# Side chains at the interface between a minibinder and a MarR regulator

The target was a DNA-binding transcriptional regulator of the MarR family from Planifilum, possibly a single domain of it. Its site was mostly helical, with aromatic and aliphatic side chains set among arginines and polar groups. The binder was a 66-residue protein with three helices.

Target sequence: MNPEEQTDGQPREIWRAFWRVNTYLRKIAHKTATDNRLSLPQFFLLVMIGPLESTTQKQLGQMTRFPKSTLSQAVEGLVQAGILDRRPVEENRREMQLTLTDKGKAMYENIRRRKDYANNVFEAAVRTLSEKEQKELLDYLGRIESYLEKALREQGE

Starting binder: SKNFDPVVKLLIILKYAYQQAGVDPEVFFSGNLPEDTFDRLSDEQKKKFFKGFSDSRRNILRIISQ

Predicted starting complex, target first:
Amino acid sequence: MNPEEQTDGQPREIWRAFWRVNTYLRKIAHKTATDNRLSLPQFFLLVMIGPLESTTQKQLGQMTRFPKSTLSQAVEGLVQAGILDRRPVEENRREMQLTLTDKGKAMYENIRRRKDYANNVFEAAVRTLSEKEQKELLDYLGRIESYLEKALREQGE
Amino acid sequence: SKNFDPVVKLLIILKYAYQQAGVDPEVFFSGNLPEDTFDRLSDEQKKKFFKGFSDSRRNILRIISQ
């Protein structure tokens, strides 16, 4: 009898629960993007740039690893919408400096405050657990993480 | 200090992990990635997934700490 076929196949069920949580977070993020008339790549860029005062398109590319055309089209869309300001770097004209406009800053701050923003939904979901349960969950996840880190290191990484 | 949105950071890491495993980023961006996508990956694709996850997380941490 295969252990995964019993109800006590909890490692597999826990694994699937991680993916379900991530699936719902992605769906919530997508809805936030469309509600603000952004593509998902545009939304990701807005939220990644929001805590920065300034960045470059090169740094965004390195950080997100979006395909080049996806990154370029998302930046262009945000510039056309008045959300980003794009200027060449003086020392390197092939490099573009990106800064949120006042509209972009306001949009980012408004998104962050909404109850339906993925971060806020996730925090609300966690707060359905007691403080003790939250601490236990952190401990359990930390134990799993430590084991995985050790396993990766022993594989020569 | 810089407090990046942890959910979006995680989603960008996952996007790259799936991309390294052979999943087209446009499928991820559509919001229609099937729930069982990870389960359907071969063992070789799962190895690429976890390597991509680790690489992306490390890369983001390095950049935002500058």

Every structure and outcome here was predicted by computation, and none came from an assay. Each mutant was made from the best design so far, the incumbent, and compared with it. Replacements always refer to the binder.

## Helix 2 and the target's Arg26 and Phe44

Relative to the starting design, methionine in place of Pro25 made the predicted interaction weaker. The proline, in helix 2, had rested against the target's Pro67, whereas methionine found no steady partner. A flexible chain may have been a poor exchange for a compact ring, and the starting design stayed.

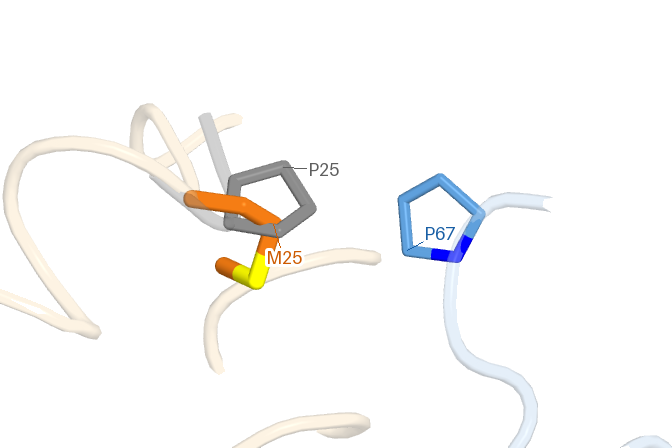
Methionine in place of Pro25 near the target's Pro67, with the old side chain gray, the new one orange and target residues blue. These views use one predicted model apiece and draw its polar contacts as dashes; the text goes by what most predictions agree on, which may be fewer bonds.

With glutamate in place of Leu14 and tyrosine in place of Phe28, computed binding came out stronger, and this mutant became the incumbent. In helix 1, leucine had packed against the target's Trp19 and Asn22. Glutamate instead hydrogen-bonded to Asn22 and formed a salt bridge with the target's Arg26, a sensible match for polar neighbors. Tyrosine kept the old ring's contacts with the target's Arg26 and Phe44. This mutant alone could not apportion the credit.

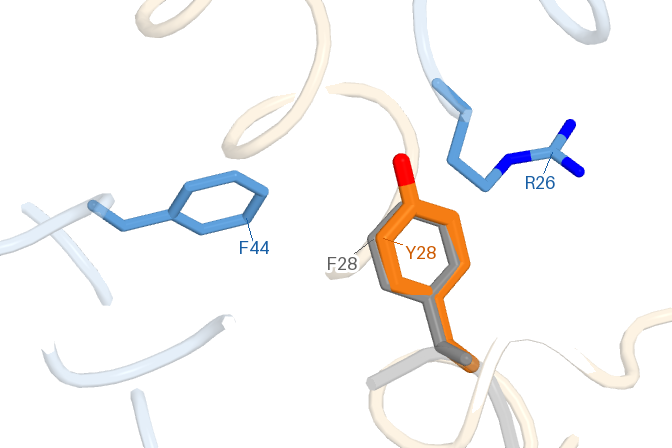
Tyrosine in place of Phe28, with the target's Arg26 and Phe44.

With aspartate in place of Phe29, binding was predicted to be enhanced, and the replacement was kept. The helix 2 phenylalanine had touched the target's Pro41, Phe44, Phe66 and Thr70. Aspartate retained only Pro41, but it and the binder's Ser30 made backbone hydrogen bonds to the target's His30, while the binder's Tyr28 reached the target's Leu40. Removing a bulky ring perhaps let this segment settle better.

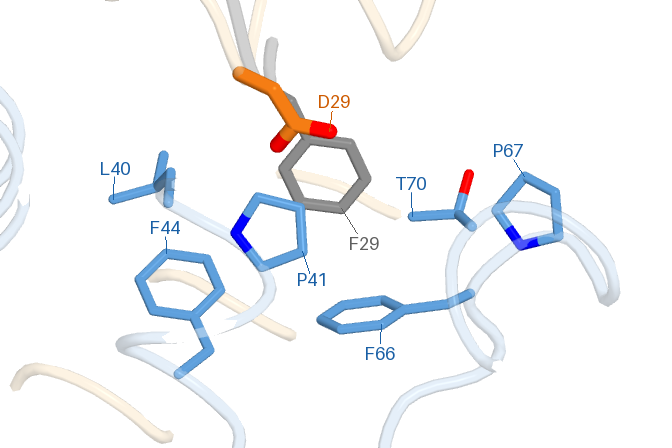
Aspartate in place of Phe29, with target residues including Pro41, Phe44 and Phe66.

## Around the target's Met48 and Arg65

With serine in place of Asp55, modelled binding stayed put, and so did the incumbent. The helix 3 aspartate had only grazed the target's Arg65. Serine hydrogen-bonded to it, but the binder's Tyr16 lost its own bond to that arginine, so one bond may simply have replaced another.

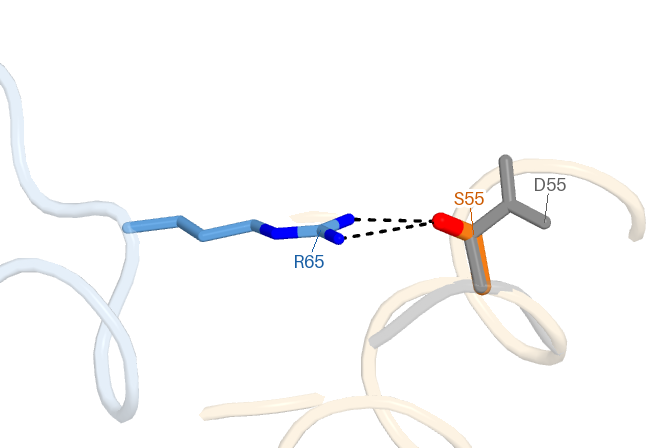
Serine in place of Asp55, beside the target's Arg65.

Bearing serine in place of Ile12, the binder was predicted to bind far less strongly and was discarded. From helix 1, isoleucine had packed against the target's Phe44, Met48 and Thr64, and serine reached only Phe44. A small polar group probably left this largely hydrophobic patch underfilled.

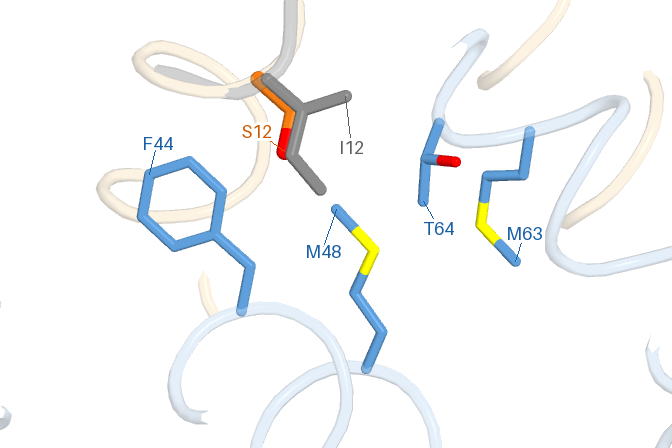
Serine in place of Ile12, among the target's Phe44, Met48, Met63 and Thr64.

The predicted outcome for methionine in place of Lys9 was a wash, leaving the incumbent unchanged. Lysine had no lasting target contact, while methionine touched the target's Met48. Extra hydrophobic contact from this part of helix 1 apparently added little.

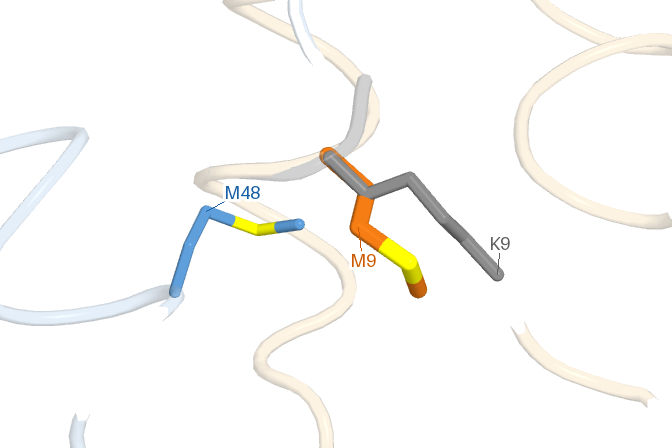
Methionine in place of Lys9, next to the target's Met48.

Together, tyrosine in place of Leu11, glutamine in place of Glu35 and tyrosine in place of Phe50 made the computed interaction far weaker, and none was kept. Leu11, in helix 1, had lain against the target's Arg26 and Phe44, whereas the larger tyrosine met Leu40, Phe44 and Phe66. The binder's loop residue Gln35 touched the target's Thr23, and its Tyr50 still packed on the target's Trp15. Crowding at position 11 was plausible but was not tested alone.

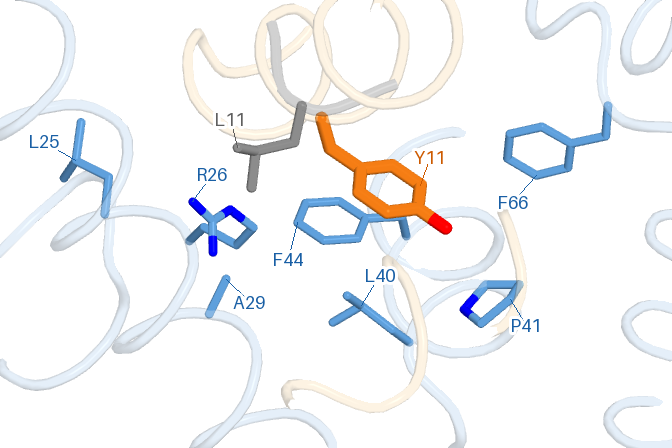
Tyrosine in place of Leu11, with target residues including Arg26, Leu40, Phe44 and Phe66.

With isoleucine in place of Lys2, glutamate in place of Tyr16 and phenylalanine in place of Tyr28, predicted binding came out far weaker than for the incumbent, which stood. Ile2 added the target's Pro51 to an existing contact with Leu52. Glu16 exchanged a hydrogen bond to the target's Arg65 for a salt bridge, and Phe28 kept tyrosine's partners. Elsewhere, the binder's Val8 lost the target's Met48, but the contacts did not readily explain so large a drop.

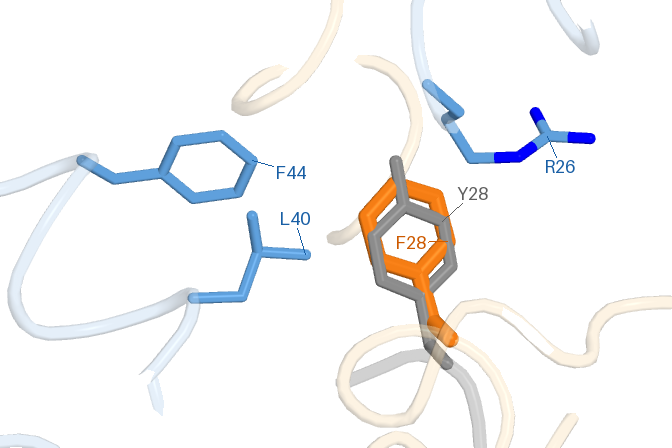
Phenylalanine in place of Tyr28, with the target's Arg26, Leu40 and Phe44.

## The N-terminal segment and the target's Asn119

With aspartate in place of Asn3, serine in place of Asp5 and leucine in place of Val27, binding was expected to be enhanced, and all three passed into a new incumbent. Asp5, in the opening loop, had touched the target's Val47 and hydrogen-bonded to its Tyr117, while serine bonded to its Asn119 instead. Position 3 still only brushed the target's Pro51, and position 27 had no stable contact. The small hydroxyl side chain may have suited that amide, though its effect was not isolated.

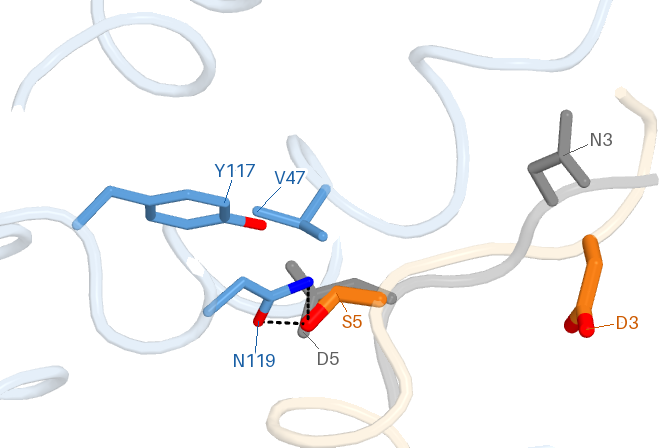
Serine in place of Asp5 and aspartate in place of Asn3, with the target's Val47, Tyr117 and Asn119.

With tyrosine in place of Val7 and glycine in place of Asp29, computed binding went down sharply, and the incumbent remained. Valine, early in helix 1, had packed on the target's Ala118 and Asn119, and tyrosine also reached Leu25 and Phe122. Glycine lost the backbone bond to the target's His30 and the packing on Pro41. Either the ring's bulk or glycine's flexibility could have been responsible.

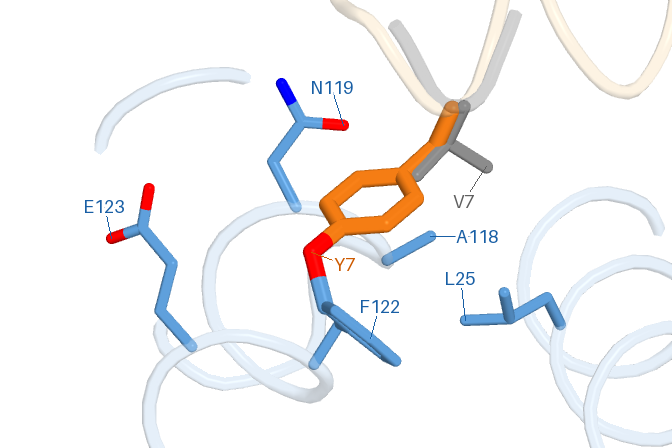
Tyrosine in place of Val7, with target residues including Leu25, Ala118, Asn119 and Phe122.

## Along helices 1 and 2

Bearing arginine in place of Leu10, proline in place of Tyr16 and histidine in place of Glu35, the binder was predicted to bind far less strongly and was dropped. Leu10 had skimmed the target's Asn22, Tyr16 had packed on its Arg65, and Glu35 had formed a salt bridge with its Lys27. The mutant could not be placed reliably, so its new contacts were unknown. Proline may have disrupted helix 1.

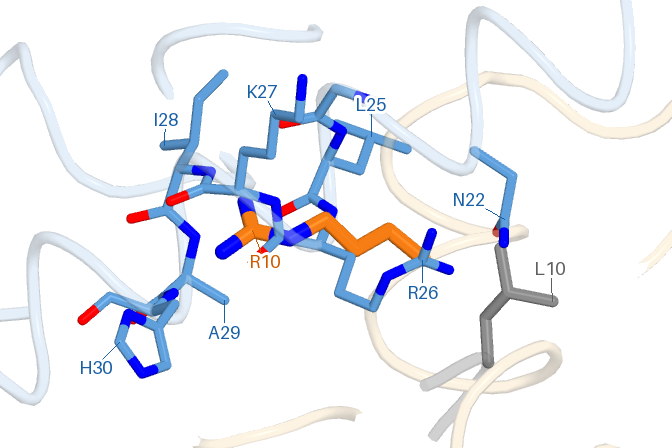
Arginine in place of Leu10, laid onto the earlier design's pose near the target's Asn22, Leu25 and Arg26.

For tyrosine in place of Glu26, the modelled outcome was a draw, and the incumbent held. The helix 2 glutamate had no consistent partner, while tyrosine hydrogen-bonded to the target's Ser69. Such a peripheral bond may have offered little advantage over bonding to water.

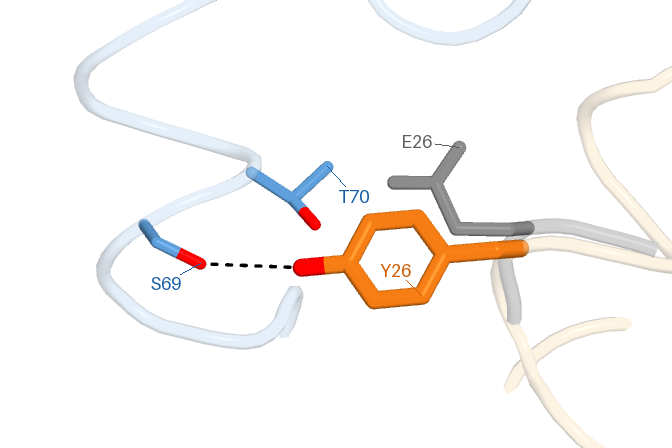
Tyrosine in place of Glu26, near the target's Ser69 and Thr70.

Asparagine in place of Phe4, isoleucine in place of Val7 and asparagine in place of Glu14 made the predicted interaction weaker, and were not retained. The loop's Phe4 had covered the target's Met48 and Met63, which asparagine left. Ile7 gained the target's Leu25 and Phe122, but the shorter Asn14 lost the bonds to the target's Asn22 and Arg26. Those losses presumably outweighed the added packing.

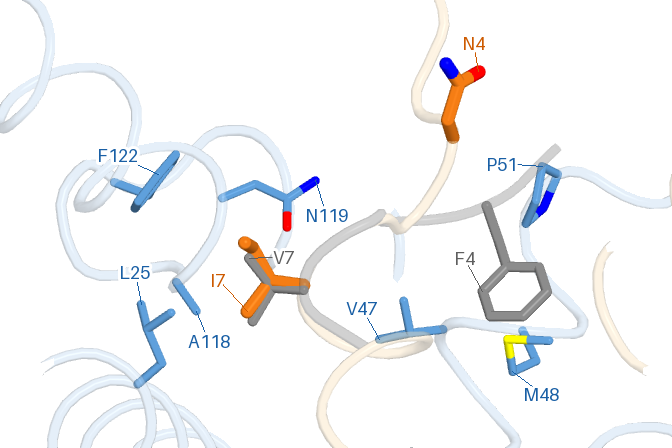
Isoleucine in place of Val7 and asparagine in place of Phe4, with target residues including Leu25, Met48 and Phe122.

With glutamate in place of Ile12, serine in place of Asp29 and leucine in place of Ile64, computed binding came out far weaker than for the incumbent, which stayed. No trustworthy arrangement of the complex emerged. Asp29 had bonded to the target's His30, and Ile64 in helix 3 had scarcely met its Met63. A charge on Ile12's hydrophobic patch was a likely cause, given the earlier result with serine at position 12.

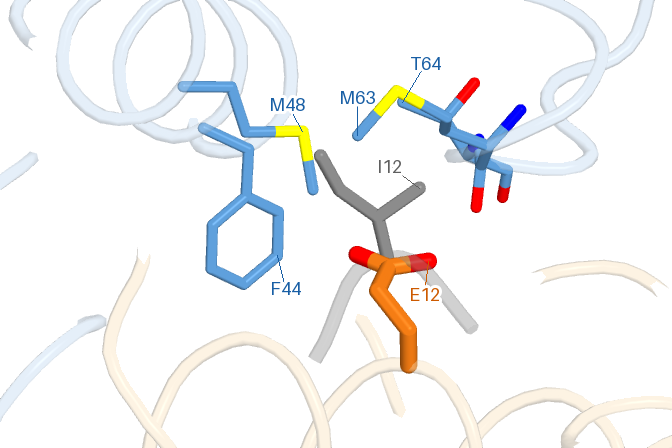
Glutamate in place of Ile12, among the target's Phe44, Met48, Met63 and Thr64.

With methionine in place of Ser5 and glutamine in place of Tyr16, predicted binding was greatly reduced, and the pair was set aside. Methionine lost serine's bond to the target's Asn119 and found nothing else. Glutamine still touched the target's Arg65 and added hydrogen bonds to the backbone of Met63 and Thr64. These evidently failed to offset the loss of the hydroxyl, the aromatic ring, or both.

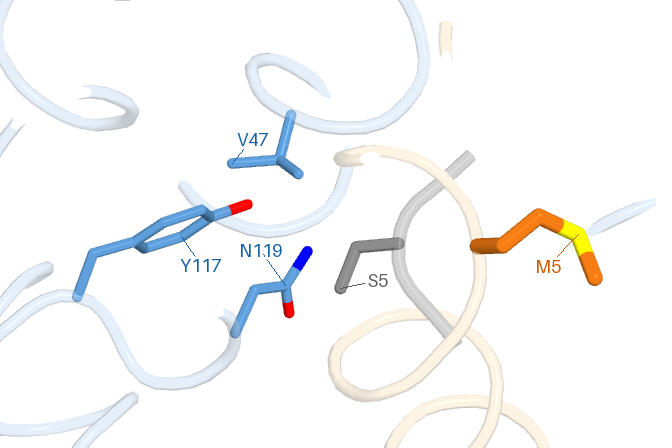
Methionine in place of Ser5, with the target's Val47, Tyr117 and Asn119.

With phenylalanine alone in place of Tyr28, modelled binding stayed level, so tyrosine remained. Both rings packed on the target's Arg26, Leu40 and Phe44, suggesting that the hydroxyl was dispensable. By inference, the earlier gain owed more to Glu14, and the earlier drop to Ile2 or Glu16.

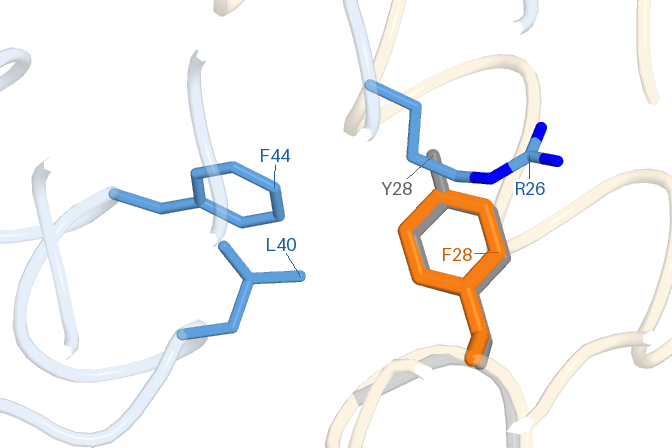
Phenylalanine in place of Tyr28, against the target's Arg26, Leu40 and Phe44.

Bearing tyrosine in place of Lys15, the binder was expected to bind far less strongly and did not displace the incumbent. Both helix 1 side chains packed on the target's Phe66, so the contacts offered no clear explanation. A rigid ring may have fitted less well than a slender, charged chain.

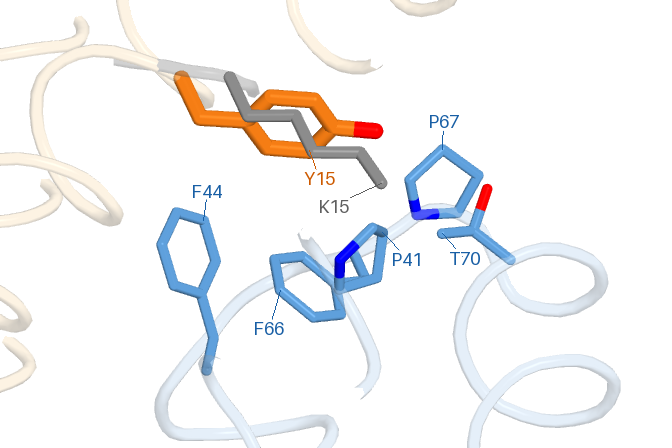
Tyrosine in place of Lys15, with target residues including Phe44, Phe66 and Pro67.

The predicted outcome for glutamine in place of Glu14 was a wash, and glutamate stayed. Glutamine kept the hydrogen bond to the target's Asn22 but lost the salt bridge to its Arg26. Reaching Asn22 with a polar group therefore seemed to matter more than charge.

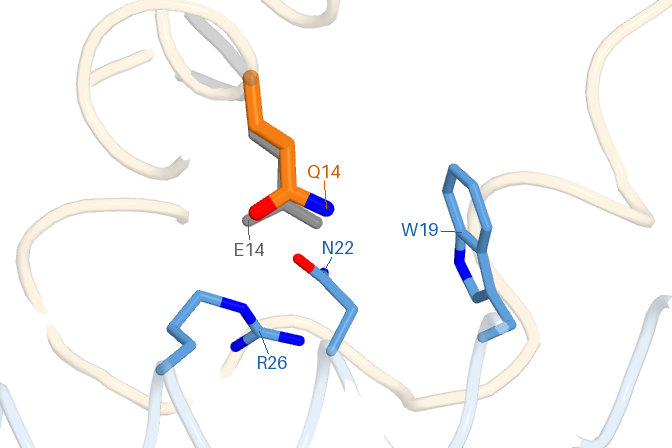
Glutamine in place of Glu14, with the target's Trp19, Asn22 and Arg26.

## The whole interface

The best design carried Asp3, Ser5, Glu14, Leu27, Tyr28 and Asp29. It was predicted to bind far better than the starting design, with a confidently modelled interface.

Final binder: SKDFSPVVKLLIIEKYAYQQAGVDPELYDSGNLPEDTFDRLSDEQKKKFFKGFSDSRRNILRIISQ

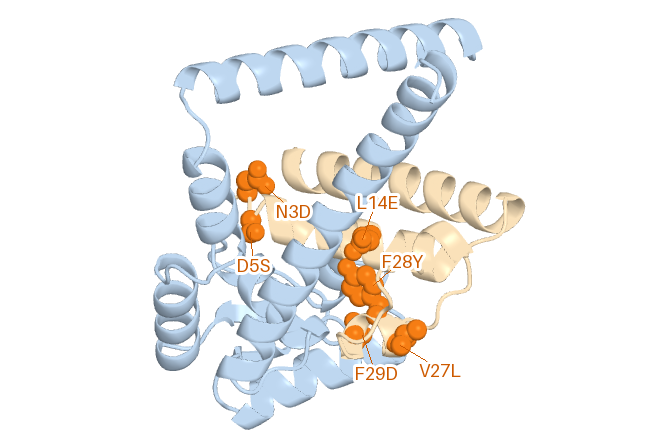
The final complex, with the target pale blue, the binder pale orange and side chains that differ from the start as orange spheres.

The predictions favored a hydrophobic center, with the binder's Val8, Leu11, Ile12 and an aromatic residue 28 around the target's Phe44. The binder's Phe4 covered the target's Met48 and Met63, and its Phe38, Phe49 and Phe50 met the target's Trp15 and Trp19, though none was tested singly.

Around that center, they favored glutamate or glutamine at binder position 14 facing the target's Asn22, aspartate over phenylalanine at 29, and lysine over tyrosine at 15. Pro25 was worth keeping, as were, less certainly, Ser5 and Tyr16. They argued against polar residues at 12 and, tentatively, large rings at 7 and 11. Added contacts from positions 9, 26 and 55 brought no predicted benefit.